# Fitting a nanobody to a bacterial rhodanese-like domain

How can one binder cover nonpolar side chains, pair with backbone groups and accommodate opposite charges, all on the same surface? That is the problem posed by this site on a bacterial rhodanese-like domain-containing protein. Nothing here is measured: every structure and outcome is a computed prediction.

Target sequence: MLIVDTMPKKDSYDKEHIPGAVQFEFPIEEMKEMSAEQQAAFGKLLGADKARLIVVYCGFPKCGRSHNGAVWAKKLGYANVVRYVGGIKAWNEADYPVAKEQ

Starting nanobody: QVQLQESGGGLVQAGGSLRLSCAASGYTVSTNAMGWYRQAPGKEREFVAAILVGGLTLYADSVKGRFTISRDNAKNTVYLQMNSLKPEDTAVYYCAAVLVPNPLAQYWGQGTQVTVSS

Predicted starting complex, target first:
Amino acid sequence: MLIVDTMPKKDSYDKEHIPGAVQFEFPIEEMKEMSAEQQAAFGKLLGADKARLIVVYCGFPKCGRSHNGAVWAKKLGYANVVRYVGGIKAWNEADYPVAKEQ
Amino acid sequence: QVQLQESGGGLVQAGGSLRLSCAASGYTVSTNAMGWYRQAPGKEREFVAAILVGGLTLYADSVKGRFTISRDNAKNTVYLQMNSLKPEDTAVYYCAAVLVPNPLAQYWGQGTQVTVSS
Repeated sequence: MLIVDTMPKKDSYDKEHIPGAVQFEFPIEEMKEMSAEQQAAFGKLLGADKARLIVVYCGFPKCGRSHNGAVWAKKLGYANVVRYVGGIKAWNEADYPVAKEQ
Repeated sequence: QVQLQESGGGLVQAGGSLRLSCAASGYTVSTNAMGWYRQAPGKEREFVAAILVGGLTLYADSVKGRFTISRDNAKNTVYLQMNSLKPEDTAVYYCAAVLVPNPLAQYWGQGTQVTVSS
């Protein structure tokens, strides 16, 4: 599986993320289009195994960033995509371990 | 090296139960993410269940309420309890592991066959 943090790198991911998560920022507002360059970069991050589980999350319930991440992972042909709706807020409330980049 | 060995597969009647085991070596189940996938003939590999660092569990919609993933850290083993089995659950079941901090490195077991007869 691959866990994707859909929040900004400096302001969020570098300070706190789910252990093992990679980062790819998505906007909060619905992303109806994604440029060819962005699609290639996201596909490279997700890797060649289209059947691996992709888990996307952001900060809290109803965060639009992880919705966009899930939609575009599916559009790129990934068959197994799940949103962790609770995000980093729910993760912290459960007292699960976190990682940082510093 | 990481090695994953599945066991517990077999033939079972619809409505029955099986428990799959995945014994890990060269890999610590308590500090890493583990999952179960399945593949039926002519179909793509399908996600079934995962357990993340910290113990969060995730399930495919098709198995929610019927399957339970768990782990025994002392035995370095992950389980998939499968209840209320249906013919459509027939597949080879694979245990998979992700090595933290390199999440692109994913390891697979050899698979165990589960066959659910009507």

Numbering runs sequentially along each chain, not by an antibody scheme. Each trial edits the incumbent, the best binder so far, and is judged against it.

## CDR2 and nearby contacts

Binder Ala50 rests on target Met1, while Gly54 grazes target Tyr96 and Pro97. If we introduce p.Ala50Ile and p.Gly54Thr, should we expect improvement?

No, expect a decline. Ile50 adds target Leu53 and Thr54 packs against target Trp91 and Tyr96. However, binder Tyr37 loses its packing and backbone hydrogen bond with Leu53, and binder Ala33 loses Met1. The added bulk may displace existing contacts.

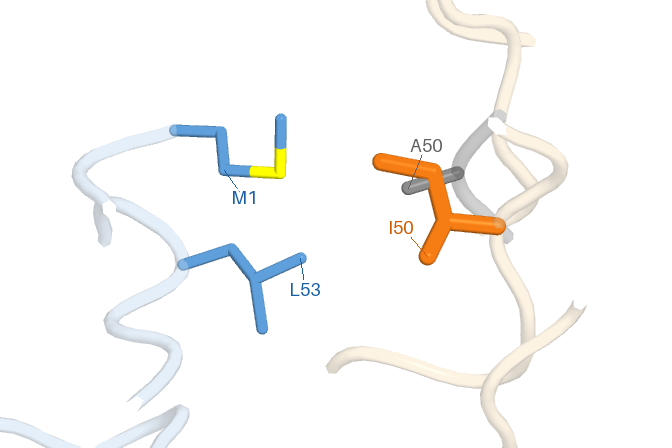
The p.Ala50Ile edit beside target Met1 and Leu53, with the old side chain gray, the new one orange and target residues blue. Each close-up shows one of several predicted models, with close polar atoms joined by dashes; the text counts only contacts that most of the models share.

Binder Val53 lies against target Pro19, next to the lightly engaged Gly54. What do you predict for complex formation with p.Val53Ile and p.Gly54Leu?

It is predicted to be strongly disfavoured. No reliable binding geometry emerges, so there are no new contacts to inspect. Two enlarged neighbours may crowd this turn.

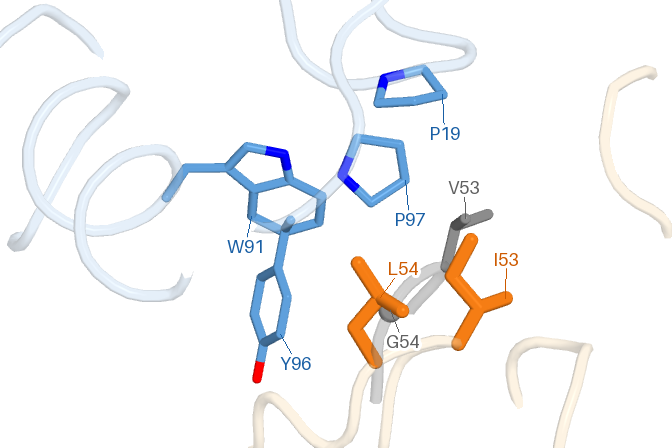
Edits p.Val53Ile and p.Gly54Leu with target Pro19, Trp91, Tyr96 and Pro97.

Binder Leu56 meets target Tyr84, Trp91 and Tyr96, and Leu58 meets target Val55. Are p.Leu56Ile and p.Leu58Met together enhancing, neutral or detrimental for affinity?

Severely detrimental, by prediction, with no dependable placement of the binder. Both replacements remain hydrophobic and similar in size, suggesting that shape matters at one or both positions.

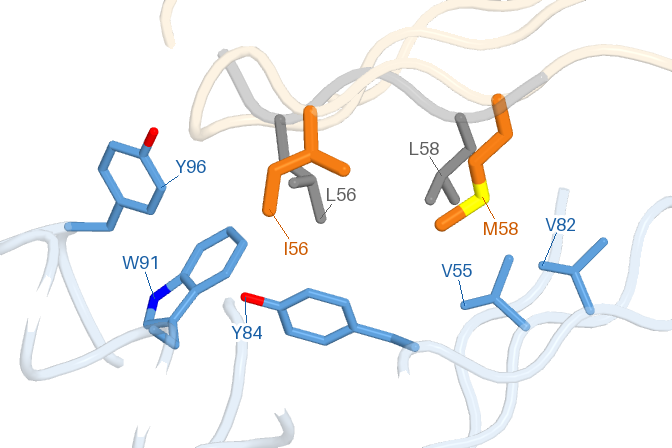
Edits p.Leu56Ile and p.Leu58Met with target Val55, Val82, Tyr84, Trp91 and Tyr96.

Binder Leu52 touches target Met1, Ile3 and Trp91, while Gln106 hydrogen-bonds to Met1's backbone. With p.Leu52Val and p.Gln106Val, would binding suffer?

Yes, predicted binding suffers badly, and the complex is uncertain. Valine has less reach than leucine and lacks glutamine's hydrogen-bonding group, so either edit could be responsible.

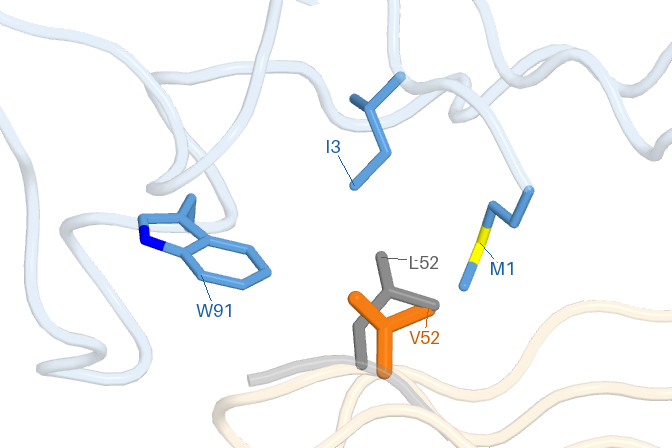
The p.Leu52Val edit with target Met1, Ile3 and Trp91.

Binder Gly55 only brushes target Tyr96, whereas Leu52 spans Met1, Ile3 and Trp91. True or false: with p.Leu52Ala and p.Gly55Thr, the binder no longer matches the incumbent?

True, it is predicted to bind far less well, without a trustworthy arrangement. Alanine probably leaves a hydrophobic gap, and threonine may restrict a backbone that glycine keeps flexible.

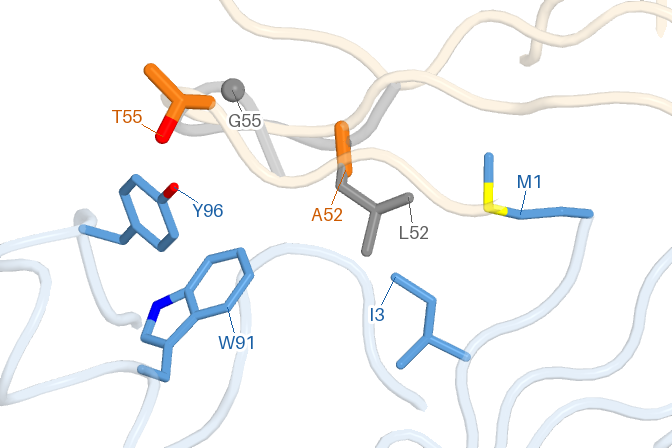
Edits p.Leu52Ala and p.Gly55Thr, laid onto the incumbent's pose, with target Met1, Ile3, Trp91 and Tyr96.

Binder Leu52 and Leu56 share target Trp91 among their nonpolar partners. Suppose we introduce p.Leu52Asp and p.Leu56Gly: what happens to binding?

It would probably weaken sharply, and no convincing complex appears. Burying a carboxylate among nonpolar groups is costly, and glycine offers the aromatic rings no side chain.

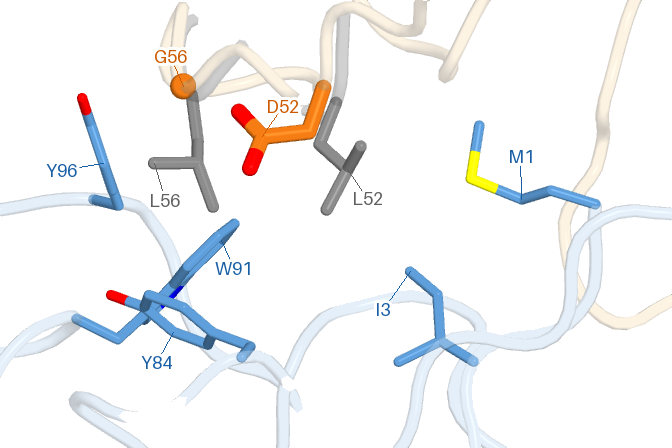
Edits p.Leu52Asp and p.Leu56Gly, laid onto the incumbent's pose, with target Met1, Ile3, Tyr84, Trp91 and Tyr96.

## CDR3 beside the target's amino terminus

Binder Asn102 has no persistent partner, and Gln106 bonds to target Met1's backbone. Should we expect p.Asn102Arg and p.Gln106Glu to improve the binder?

Yes, improvement is expected, and both edits enter the incumbent. Glu106 keeps the Met1 bond and forms a salt bridge with target Arg52. That plausibly outweighs its proximity to negatively charged target Asp49 and the loss of binder Pro103's backbone bond to Arg52. Arg102 finds no lasting contact, though an indirect contribution remains possible.

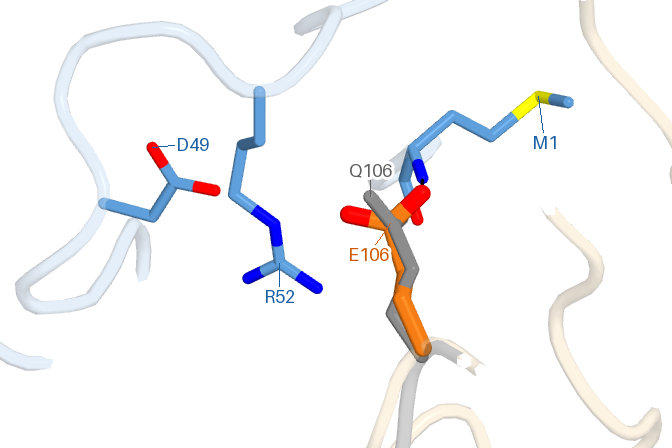
The p.Gln106Glu edit with target Met1, Asp49 and Arg52.

## CDR2 and the nonpolar surface

Binder Gly35 has no steady contact, Leu52 covers target Met1, Ile3 and Trp91, and Leu58 now meets target Val55 and Val82. How do p.Gly35Arg, p.Leu52Phe and p.Leu58Ile affect complex formation?

It is predicted to be heavily disfavoured, leaving the binder's position unresolved. Phenylalanine may fit leucine's space poorly, but the bulky arginine and reshaped position 58 are also suspects.

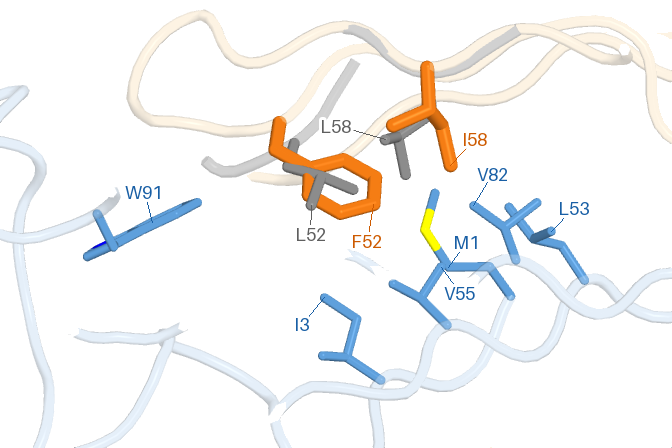
Edits p.Leu52Phe and p.Leu58Ile, laid onto the incumbent's pose, with target Met1, Ile3, Leu53, Val55, Val82 and Trp91.

Binder Leu52 keeps those partners, Gly55 skims target Tyr96, and Pro103 skims target Leu2, Gly20 and Arg52. How would you classify p.Leu52Trp, p.Gly55Ile and p.Pro103Thr together?

Highly detrimental to predicted affinity, with no credible docking. Smaller, charged and aromatic replacements for Leu52 all accompany steep declines, suggesting a close fit, although none is tested alone.

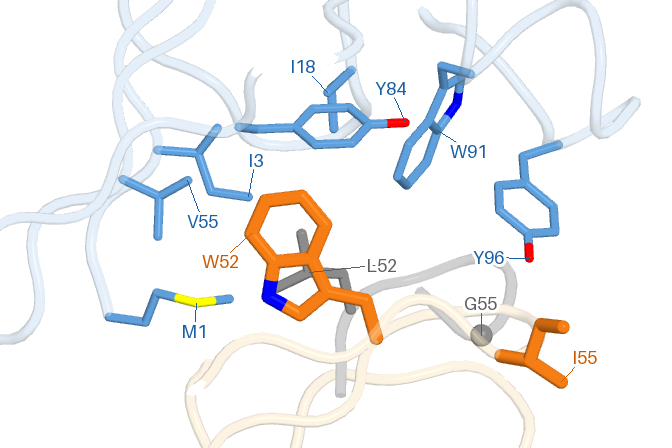
Edits p.Leu52Trp and p.Gly55Ile with target Met1, Ile3, Ile18, Val55, Tyr84, Trp91 and Tyr96.

Binder Gly54 grazes target Tyr96 and Pro97, and Leu58 bridges target Val55 and Val82. Would binding suffer under p.Gly54Ser and p.Leu58Ile?

Yes, considerably, in the prediction. Ser54 reaches target Trp91 and Tyr96, but Ile58 keeps only Val82. Binder Phe47 also loses Val82, and Ala33 loses target Met1. Branching nearer the backbone may spoil the fit at position 58.

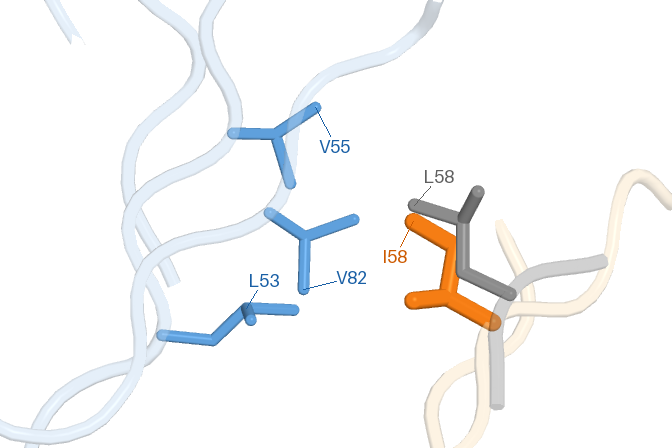
The p.Leu58Ile edit with target Leu53, Val55 and Val82.

Binder Leu56 lies against target Tyr84, Trp91 and Tyr96, with Gly54 at their margin. True or false: p.Gly54Ser with p.Leu56Pro binds less well than the incumbent?

True, modelled binding is much poorer. Both new residues touch Trp91 and Tyr96, but Tyr84 is lost. Binder Tyr37 drops its bond to target Leu53, and Leu52 leaves target Ile3. Proline may distort the loop, though every trial replacing Gly54 also declines.

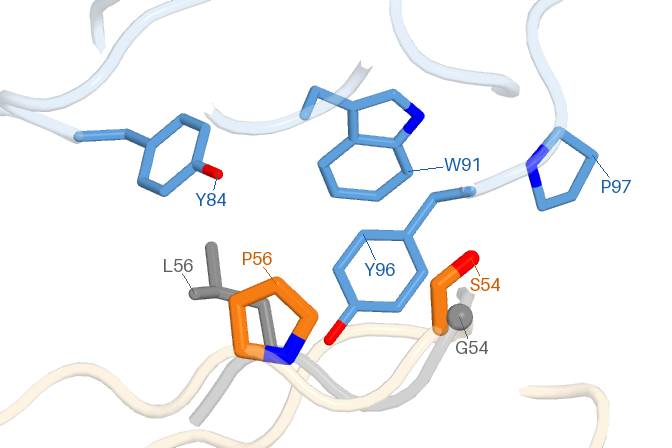
Edits p.Gly54Ser and p.Leu56Pro with target Tyr84, Trp91, Tyr96 and Pro97.

Binder Leu58 covers target Val55 and Val82, while Pro101 brushes target Gly20. Suppose p.Leu58Val and p.Pro101Arg are introduced: what follows?

Binding would probably weaken greatly. Arg101 finds no regular partner, and Val58, like isoleucine, retains only Val82. Losing Val55 is a plausible shared cost.

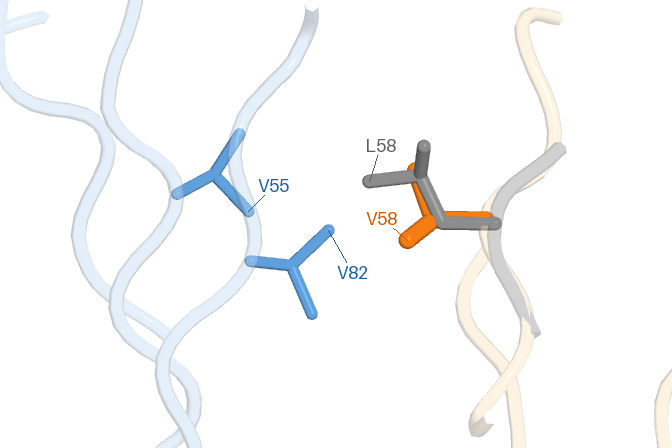
The p.Leu58Val edit with target Val55 and Val82.

## CDR1 and CDR3 around target Met1 and Arg52

Binder Met34 and Pro101 lightly touch target Met1 and Gly20 respectively, and Leu104 has no stable contact. Should we expect improvement from p.Met34Asn, p.Pro101Ala and p.Leu104Gly?

Yes, improvement is predicted, and all three carry forward. Gly104's backbone hydrogen-bonds to target Arg52, which binder Tyr37 now also touches. Binder Ala50 takes over from Ala33 against Met1. Asn34 remains marginal and Ala101 has no steady partner. A more flexible CDR3 may settle closer, but credit cannot be divided.

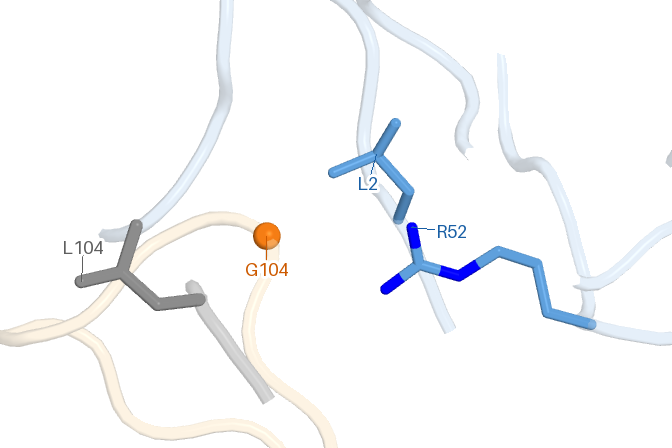
The p.Leu104Gly edit with target Leu2 and Arg52.

Binder Ala33 now just grazes target Met1, while Glu106 bonds to Met1 and pairs with target Arg52 near Asp49. What do you predict for p.Ala33Leu with p.Glu106Lys?

Complex formation is predicted to be strongly disfavoured, with no reliable structure. Lysine would face Arg52 with a like charge, and leucine may crowd Met1.

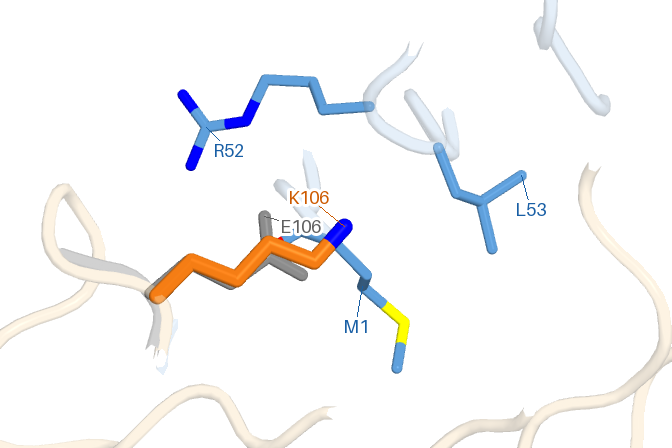
The p.Glu106Lys edit with target Met1, Arg52 and Leu53.

Binder Val98 packs against target Met1, and Gly104 bonds through its backbone to target Arg52. Are p.Val98Thr and p.Gly104Ser enhancing, neutral or detrimental?

Enhancing for predicted affinity, and both join the incumbent. Thr98 keeps valine's shape but adds a hydroxyl, hydrogen-bonding to Met1's backbone. Ser104 preserves the Arg52 bond. Binder Pro103 regains its own and meets target Val22, Ala33 returns to Met1, and Glu106 no longer sits close to target Asp49, although Tyr37 leaves Arg52. Better polar pairing probably explains the gain.

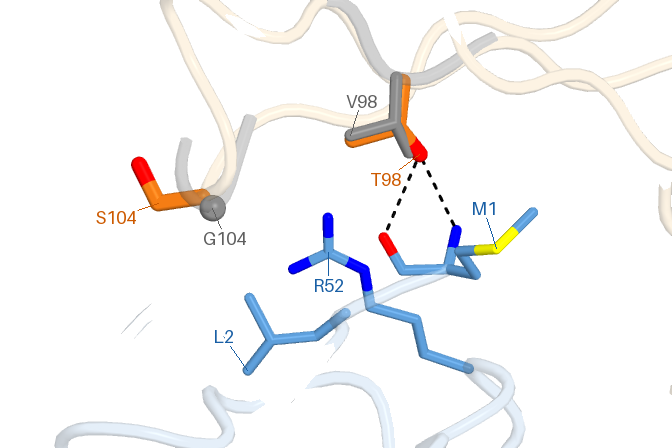
Edits p.Val98Thr and p.Gly104Ser with target Met1, Leu2 and Arg52.

Binder Asn34 skims target Met1, and Glu106 holds Met1's backbone and target Arg52. Would binding suffer with p.Asn34Asp and p.Glu106Tyr?

Yes, it is expected to suffer. Asp34 stays peripheral. Tyr106 hydrogen-bonds to target Asp49 and packs against Asp49 and Arg52, apparently too little to replace the lost salt bridge and Met1 bond.

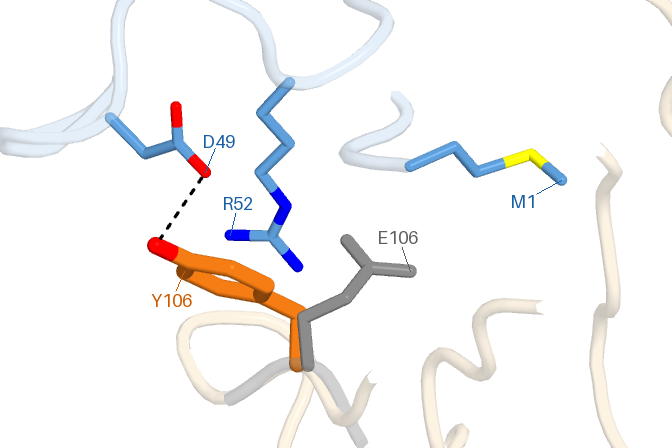
The p.Glu106Tyr edit with target Met1, Asp49 and Arg52.

## The whole interface

The best design carries p.Met34Asn, p.Val98Thr, p.Pro101Ala, p.Asn102Arg, p.Leu104Ser and p.Gln106Glu. It is predicted to bind far better than the start, with a confidently modelled interface.

Final nanobody: QVQLQESGGGLVQAGGSLRLSCAASGYTVSTNANGWYRQAPGKEREFVAAILVGGLTLYADSVKGRFTISRDNAKNTVYLQMNSLKPEDTAVYYCAATLVARPSAEYWGQGTQVTVSS

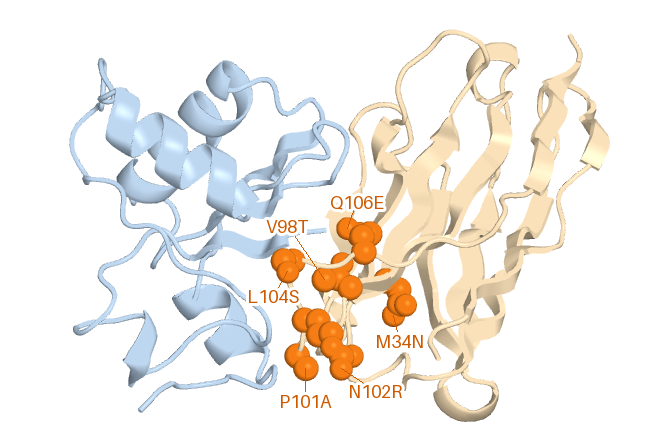
The final complex, target pale blue and binder pale orange, with side chains that differ from the start as orange spheres.

The predictions favour keeping binder Leu52 against target Met1, Ile3 and Trp91, Leu56 against the target's aromatic cluster, and Leu58 across target Val55 and Val82. Binder Tyr37, Arg45 and Phe47, never edited, supply framework contacts around target Leu53, Asp49 and Asn80.

In CDR3 they favour polar partners: threonine at 98 for target Met1's backbone, glutamate at 106 for that backbone and target Arg52, and a small residue at 104, where binder backbone from 103 to 105 bonds to Arg52.

They disfavour reshaping the three leucines, replacing binder Gly54 or Gly55, enlarging Ala33 or Ala50, and putting lysine or tyrosine at 106. Because every trial combines edits, these preferences are inferences from combinations.